# Changes to a nanobody against a Thiodiazotropha HMA domain-containing protein

The starting design is a nanobody that lies against the strands of its target, an HMA domain-containing protein from Thiodiazotropha, using both its framework and its CDR loops.

Target sequence: MNKVNSQVKLFLVLFLLSLSVQGGSLPKLNIRWNCGACTHNAKVIPLIRQAYRAEAQSSGRSISSSETAEVEIIDFRQRNPGTRVMLGIMAGKDRLGLRITYKDLEYYTSDTSANAIQGMNHLCAAVGAETYQQLAWATK

Starting binder: QVQLQESGGGLVQPGGSLRLSCAASGSISSGYNLGWYRQPPGKQREWVAVITNDGKIFYADSVKGRFAISRDNAKNTVYLQMNDLKPEDTAVYYCNAKNFRAPSWGQGTQVTVSS

Predicted structure:
Amino acid sequence: MNKVNSQVKLFLVLFLLSLSVQGGSLPKLNIRWNCGACTHNAKVIPLIRQAYRAEAQSSGRSISSSETAEVEIIDFRQRNPGTRVMLGIMAGKDRLGLRITYKDLEYYTSDTSANAIQGMNHLCAAVGAETYQQLAWATK
Amino acid sequence: QVQLQESGGGLVQPGGSLRLSCAASGSISSGYNLGWYRQPPGKQREWVAVITNDGKIFYADSVKGRFAISRDNAKNTVYLQMNDLKPEDTAVYYCNAKNFRAPSWGQGTQVTVSS
């Protein structure tokens, strides 16, 4: 009884200490379009948020219910699927660019793709992961 | 992978101007988003300017109207013209080139704005 309770308390203390070393809570993302006349894609915002949350989860970081970072999609181009498959590089490239602001941080993250297979999921995952990296640094 | 080298940094008085250059070891004529970032003393690296692979230009709010990014594809060089410099612009300035791979960064050039 006493020895088992002491080991459980030690594990709980070590677990709590490791959580406190992880740094503060990450802000939630307020993601909005601000790309002028670009054609919106309804999947982009959910995919960016999903990538950010996945990075936070895999890193053991919690996301605040009250702190918010502003994320603007300031540059976005998605080629037609047929044009992308047939013309590839000749049809230009898909791209996605985000402006991230949080407290004193202002950061731009982007990615481009000529690959017909990588598509929008890859672009959103890449910029979502970099959004995580920058906000994780800012909230250490 | 493209190698990048910045130059043109230095000490300048408030209100002065500098032009930064970033020479690339390979072609930057297409496929890359090209950017300038800076790291002020004791602070996180922050964005300054970007020119996209199709020529769109965006600036951080703190530098709009004072800084101008451009590129010369024939010389494989990207530039940052910095006007009306302020003490808050003091930082190491980094050039960045990004395509579908991990970004390439230069080693940085120091800009110091001081009386």

Residues are numbered sequentially along each chain, not by an antibody scheme. All structures and effects here are computed, and none has been confirmed by experiment.

The binder's framework residues Y37 and W47 cover the target strand around Y107, while binder Q44 hydrogen-bonds to Q134 on a target helix. In CDR2, V50 rests on target Y108 and F58 on target I74 and D75. Binder D54, K56 and K98 form salt bridges with target R95, D75 and D111, respectively, and binder N33 hydrogen-bonds to target S110.

This is the first working design. Every change is in the binder, and each variant is compared with the current working design.

## 1. Positions 31, 33, 53 and 54

G31->Q, N33->Y, N53->W and D54->Q are expected to lower affinity greatly. No reliable binding pose emerges. Losing the charge that pairs with target R95, or crowding target S110 with tyrosine, could contribute. The working design stays.

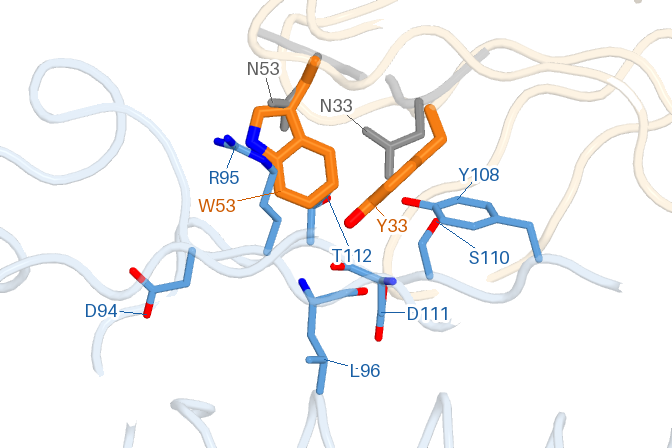
N33->Y and N53->W overlaid on the earlier pose near target R95, S110 and T112, with old side chains gray, new ones orange and target residues blue. Only one of the repeated predictions is pictured each time, with dashes for its possible hydrogen bonds; the text goes by what most predictions agree on, which may be fewer bonds.

## 2. Positions 50, 56, 99 and 100

With V50->T, K56->R, N99->R and F100->G, predicted affinity decreases. Binder T50 still meets target Y108. Binder R56 keeps the bridge to target D75 but presses against the positive target R95, which loses its bridge to binder D54. That disruption may explain the drop, and the variant is set aside.

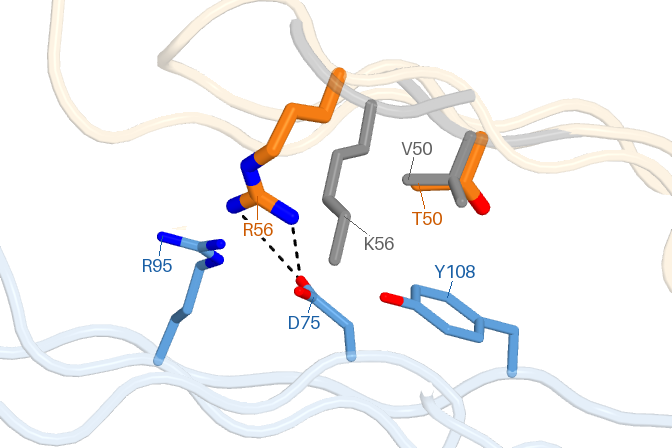
K56->R and V50->T beside target D75, R95 and Y108.

## 3. Positions 31, 54, 58 and 99

Combining G31->F, D54->G, F58->T and N99->T likely disfavors complex formation strongly. The binder cannot be placed with confidence, perhaps because it lacks both the carboxylate facing target R95 and the ring covering target I74. Nothing carries forward.

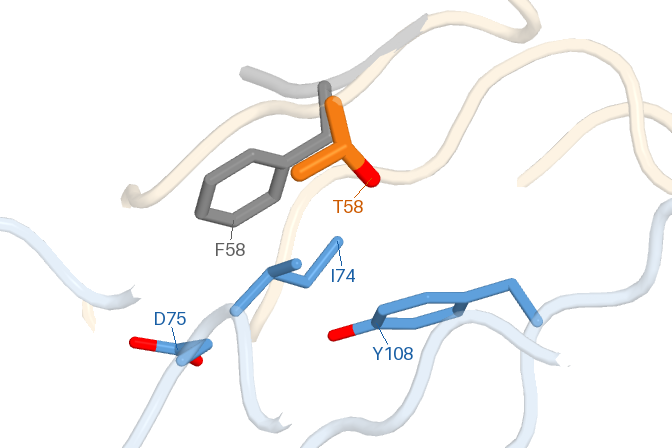
F58->T overlaid on the earlier pose near target I74, D75 and Y108.

## 4. Positions 31, 52, 58 and 100

G31->S, T52->E, F58->V and F100->Y are expected to lower affinity. In a shifted pose, binder E52 hydrogen-bonds to target Y108 and S110 but approaches the negative target D75. Binder V58 meets target Y108 instead of I74 and D75. Repulsion and lost packing may outweigh the new bonds, and the changes are dropped.

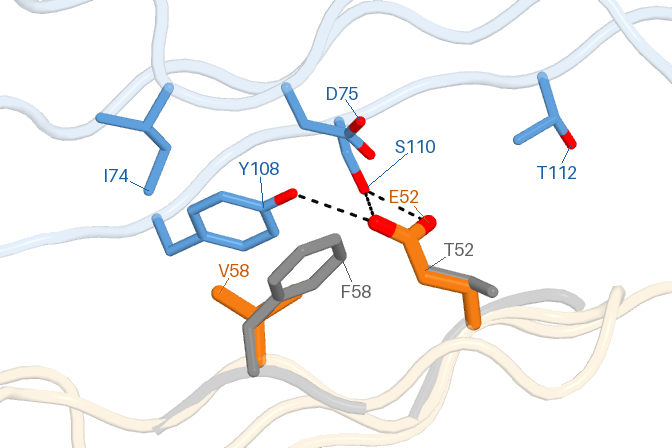
T52->E and F58->V near target I74, D75, Y108 and S110, with the old binder overlaid on the new pose.

## 5. Position 58

The F58->Y variant's predicted affinity decreases sharply. The ring stays against target I74 and D75 and adds hydrogen bonds to both, while binder K98 switches from target D111 to E130. These contacts do not readily explain the loss, although removing water from the hydroxyl may be costly. The binder keeps F58.

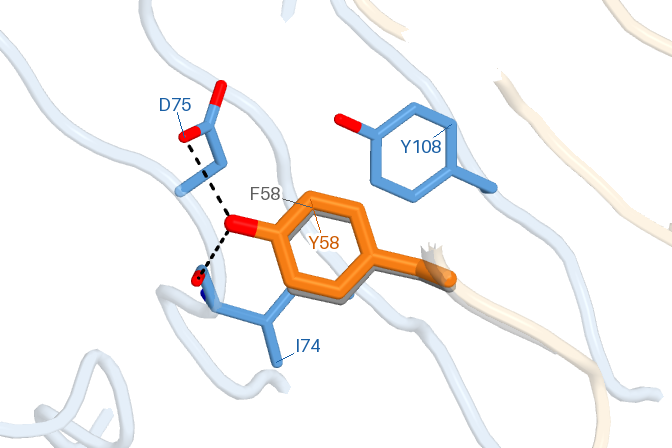
F58->Y beside target I74, D75 and Y108.

## 6. Positions 52, 54, 56 and 58

T52->H, D54->M, K56->G and F58->D likely make complex formation much less favorable. There is no dependable pose. The changes remove the charged partners of target R95 and D75 and put an acid where a ring meets that aspartate, a plausible mismatch. None is retained.

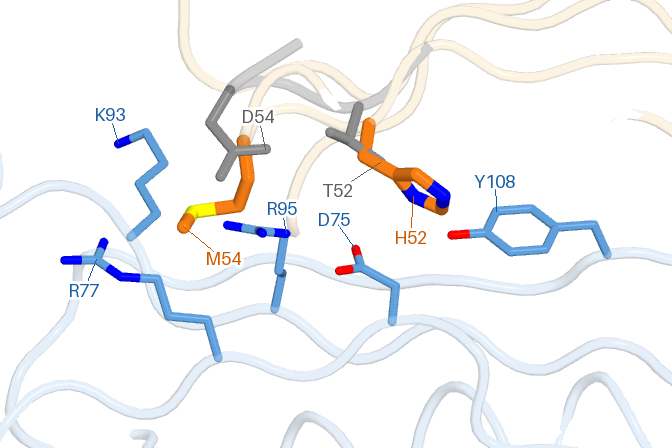
T52->H and D54->M overlaid on the earlier pose near target D75, R77 and R95.

## 7. Position 54

D54->W is expected to lower affinity greatly. This change alone leaves the binder without a reliable placement. Tryptophan cannot replace the salt bridge to target R95, so lost charge, added bulk or both may be responsible. The binder keeps D54.

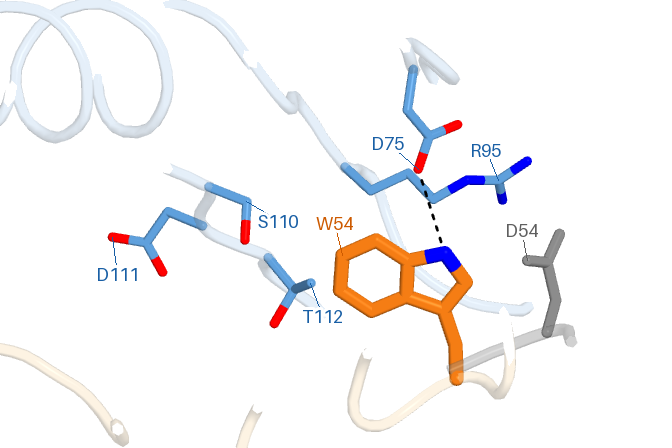
D54->W with target D75, R95 and T112.

## 8. Positions 31, 50, 53 and 58

With G31->N, V50->P, N53->G and F58->Y, predicted affinity falls steeply. The pose is uncertain. Tyrosine at binder position 58 is already unfavorable alone, and proline may distort the binder strand facing target Y108. The variant is discarded.

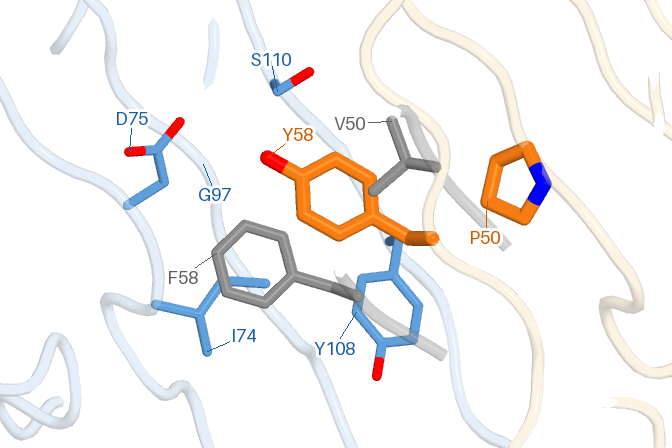
F58->Y and V50->P near target I74, D75 and Y108.

## 9. Positions 52, 54, 58 and 99

T52->Y, D54->E, F58->Y and N99->E likely disfavor complex formation strongly. Binder Y52 adds hydrogen bonds to target D75 and Y108, and binder E54 preserves the bridge to target R95. However, the framework loses its bonds to target Q134 and the contact between Y37 and target Y107. These losses or F58->Y may dominate, and the working design stays.

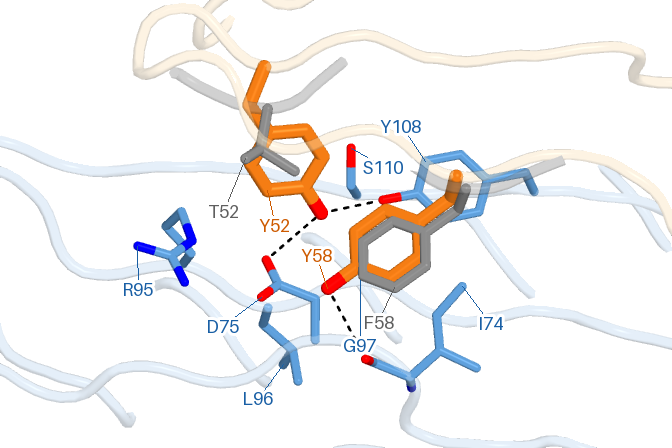
T52->Y and F58->Y beside target I74, D75, R95 and Y108.

## 10. Positions 50, 53, 99 and 100

V50->T, N53->D, N99->K and F100->G are expected to lower affinity greatly. Binder D53 gains a salt bridge to target K93, but binder Y37 slips off target Y107 and binder Q44 loses its bonds to target Q134. The new charge pair apparently cannot compensate, and the set is dropped.

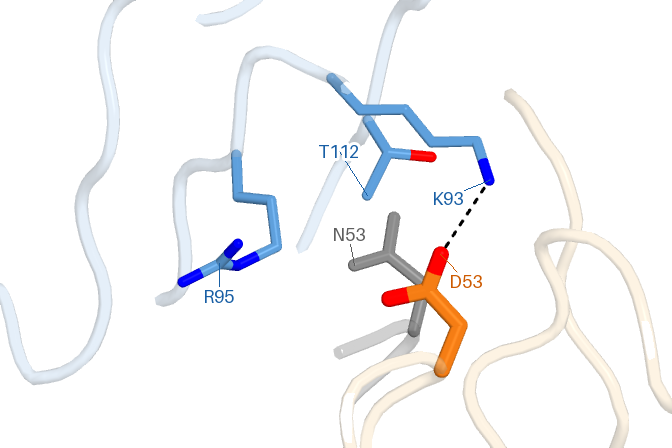
N53->D near target K93, R95 and T112.

## 11. Position 31

The G31->F variant's predicted affinity increases. The ring only grazes target G92 and T112, much as glycine grazes target K93 and T112. Elsewhere, binder T52 settles against target R95 and binder F100 against target A114. The benefit may therefore be indirect, through the shape of the loops. This becomes the working design.

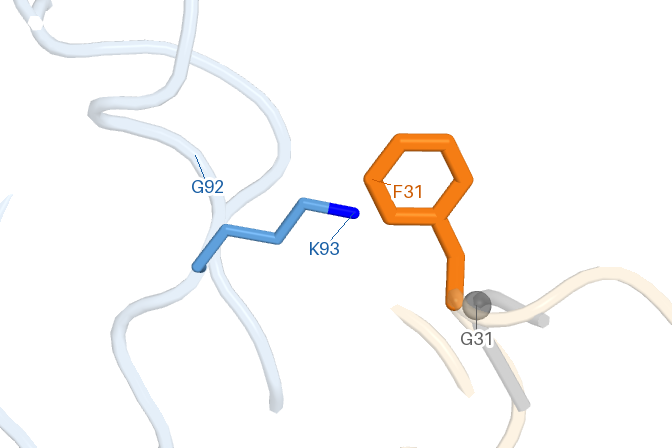
G31->F beside target G92 and K93.

## 12. Positions 31, 58, 99 and 100

F31->S, F58->H, N99->R and F100->G likely disfavor complex formation strongly. Binder H58 still covers target I74 and D75, but the pose moves. Binder position 100 releases target T112 and A114, and binder Q44 releases target L105 and Q134. Losing the phenylalanines may loosen the fit, and the working design keeps them.

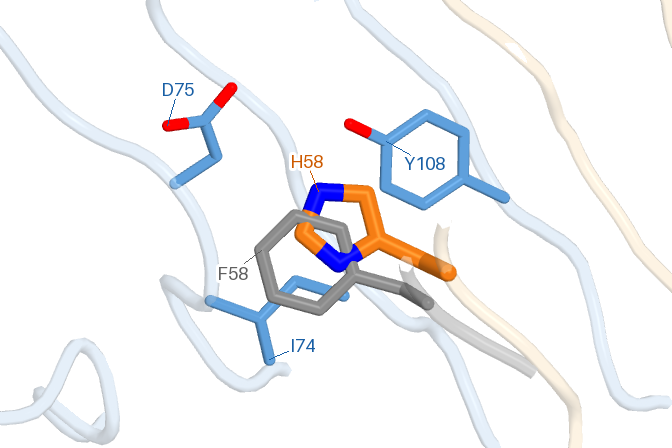
F58->H beside target I74, D75 and Y108.

## 13. Position 52

T52->I is expected to lower affinity greatly. Threonine lies against target R95, whereas isoleucine gives no trustworthy pose. Size alone is an unlikely cause, since the tyrosine in variant 9 is accommodated. Extra bulk on a side chain branched next to the backbone may fit poorly. The change is dropped.

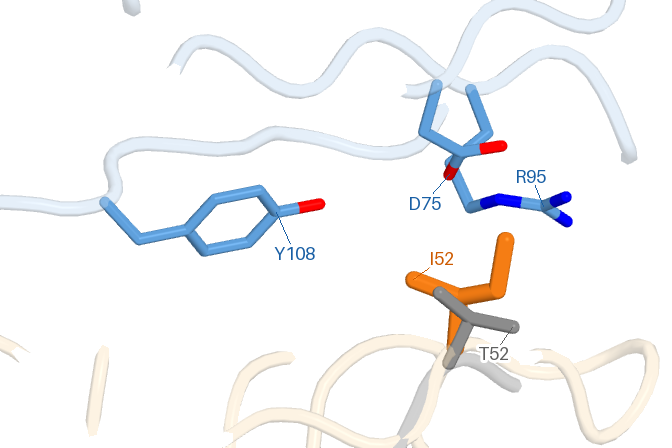
T52->I overlaid on the earlier pose near target D75, R95 and Y108.

## 14. Positions 52, 53, 99 and 100

With T52->L, N53->D, N99->R and F100->H, predicted affinity increases. Binder L52 reaches target D75 as well as R95. Binder D53 replaces a hydrogen bond to target R95 with salt bridges to target R77 and R95, and binder Y32 settles onto target R95, D111 and T112.

In CDR3, R99 makes only glancing contact, H100 has no lasting contact, and K98 loses its bridge to target D111. Better packing and charge matching in CDR2 plausibly explain the gain, though no change is isolated. All four enter the working design.

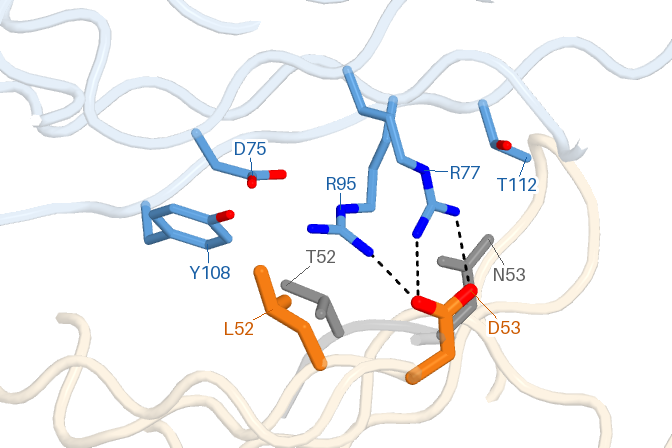
T52->L and N53->D beside target D75, R77 and R95.

## 15. Positions 32, 52, 54 and 59

Y32->L, L52->A, D54->N and Y59->L likely make complex formation much less favorable. Binder L32 no longer reaches target R95, and binder A52 only brushes it. The neutral binder N54 cannot form salt bridges to target R77 and R95. A weaker hold on these arginines may explain the result, and nothing is kept.

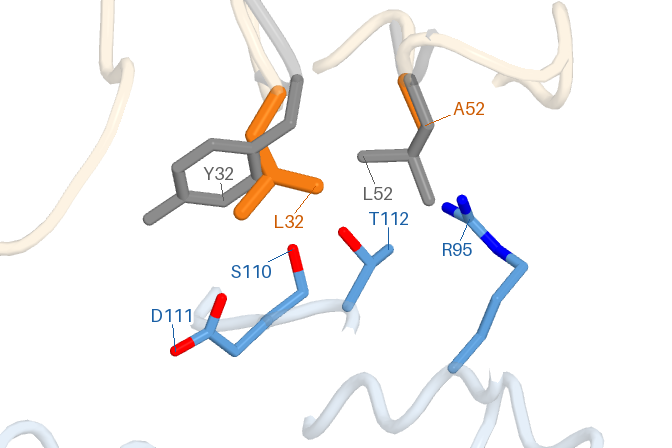
Y32->L and L52->A near target R95, D111 and T112, with the old binder overlaid on the new pose.

## 16. Positions 33, 50, 58 and 98

N33->V, V50->N, F58->W and K98->V are expected to lower affinity greatly. No convincing pose results. The valines cannot make side-chain hydrogen bonds to target S110, asparagine may suit target Y108 poorly, and tryptophan may crowd target I74. The working design stays.

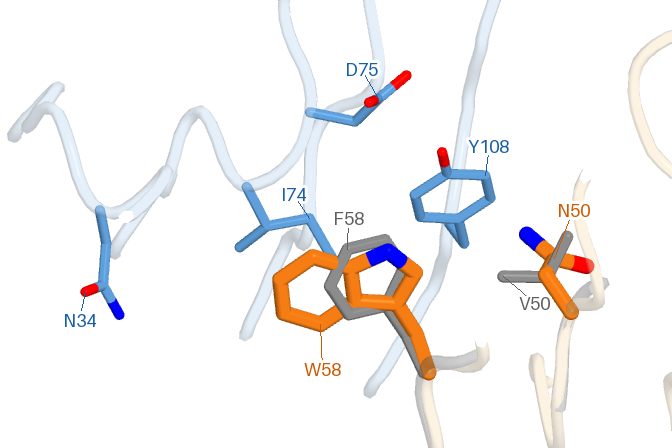
F58->W and V50->N overlaid on the earlier pose near target I74, D75 and Y108.

## 17. Positions 32, 50, 52 and 53

With Y32->F, V50->P, L52->A and D53->L, predicted affinity drops sharply. The binder's placement is unresolved. Possible causes include backbone strain from proline and the loss of packing and negative charge around target R95. The variant is discarded.

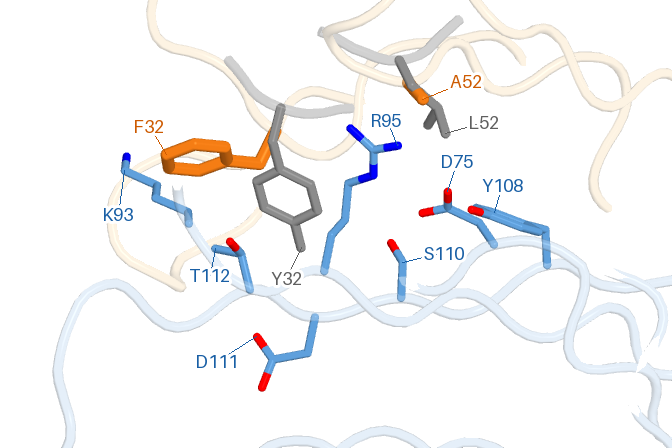
Y32->F and L52->A overlaid on the earlier pose near target D75, R95 and D111.

## 18. Positions 50, 52, 56 and 103

V50->T, L52->T, K56->R and P103->G likely disfavor complex formation. Binder R56 gains a bridge to target D75, but binder T52 only skims that residue. Binder D53 loses its bridges to target R77 and R95, and binder Y32 leaves target R95. The exchange appears unfavorable and is not carried forward.

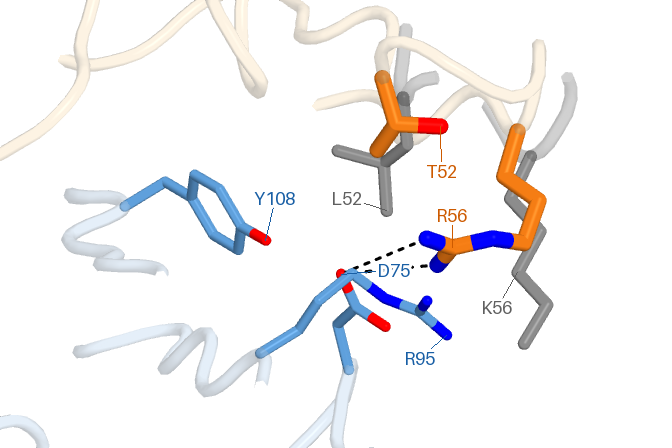
K56->R and L52->T beside target D75, R95 and Y108.

## The final design and what the target favors

The best design is variant 14, which carries G31->F, T52->L, N53->D, N99->R and F100->H. It is predicted to bind far better than the starting design, and its modelled interface is confident.

Final binder: QVQLQESGGGLVQPGGSLRLSCAASGSISSFYNLGWYRQPPGKQREWVAVILDDGKIFYADSVKGRFAISRDNAKNTVYLQMNDLKPEDTAVYYCNAKRHRAPSWGQGTQVTVSS

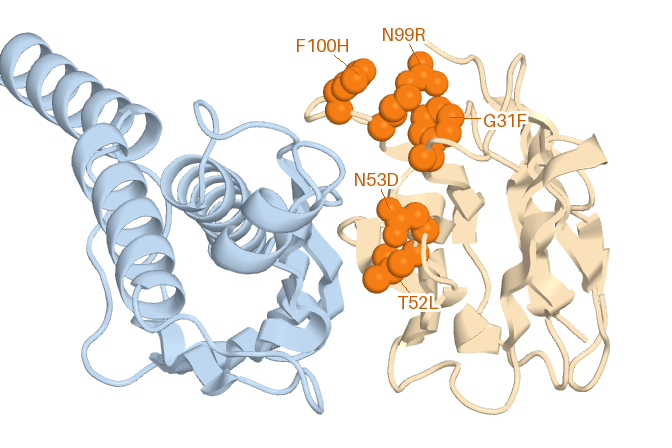
The final complex, with the target pale blue, the binder pale orange and side chains that differ from the start as orange spheres.

The predictions favor a binder that surrounds target R95. Aspartates at binder positions 53 and 54 pair with target R77 and R95, while binder L52 and Y32 supply the packing. Phenylalanine is favored at binder position 58, over target I74 and D75, and at position 31, where its benefit seems indirect.

The rest of the favored interface pairs binder Y37, W47 and V50 with the target strand from E106 to Y108. Polar binder side chains complete it: Q44 bonds to target Q134, N33 and K98 bond to target S110, and K43, D61 and R101 form salt bridges with target D104, R99 and D111, respectively.

The clearest changes to avoid are F58->Y, D54->W and T52->I, each predicted to be very costly alone. Combinations that replace binder V50 or break the bonds to target Q134 also fare poorly, though their causes are not separated. An added hydrogen bond or salt bridge does not by itself raise predicted affinity, especially when existing contacts are lost along with it.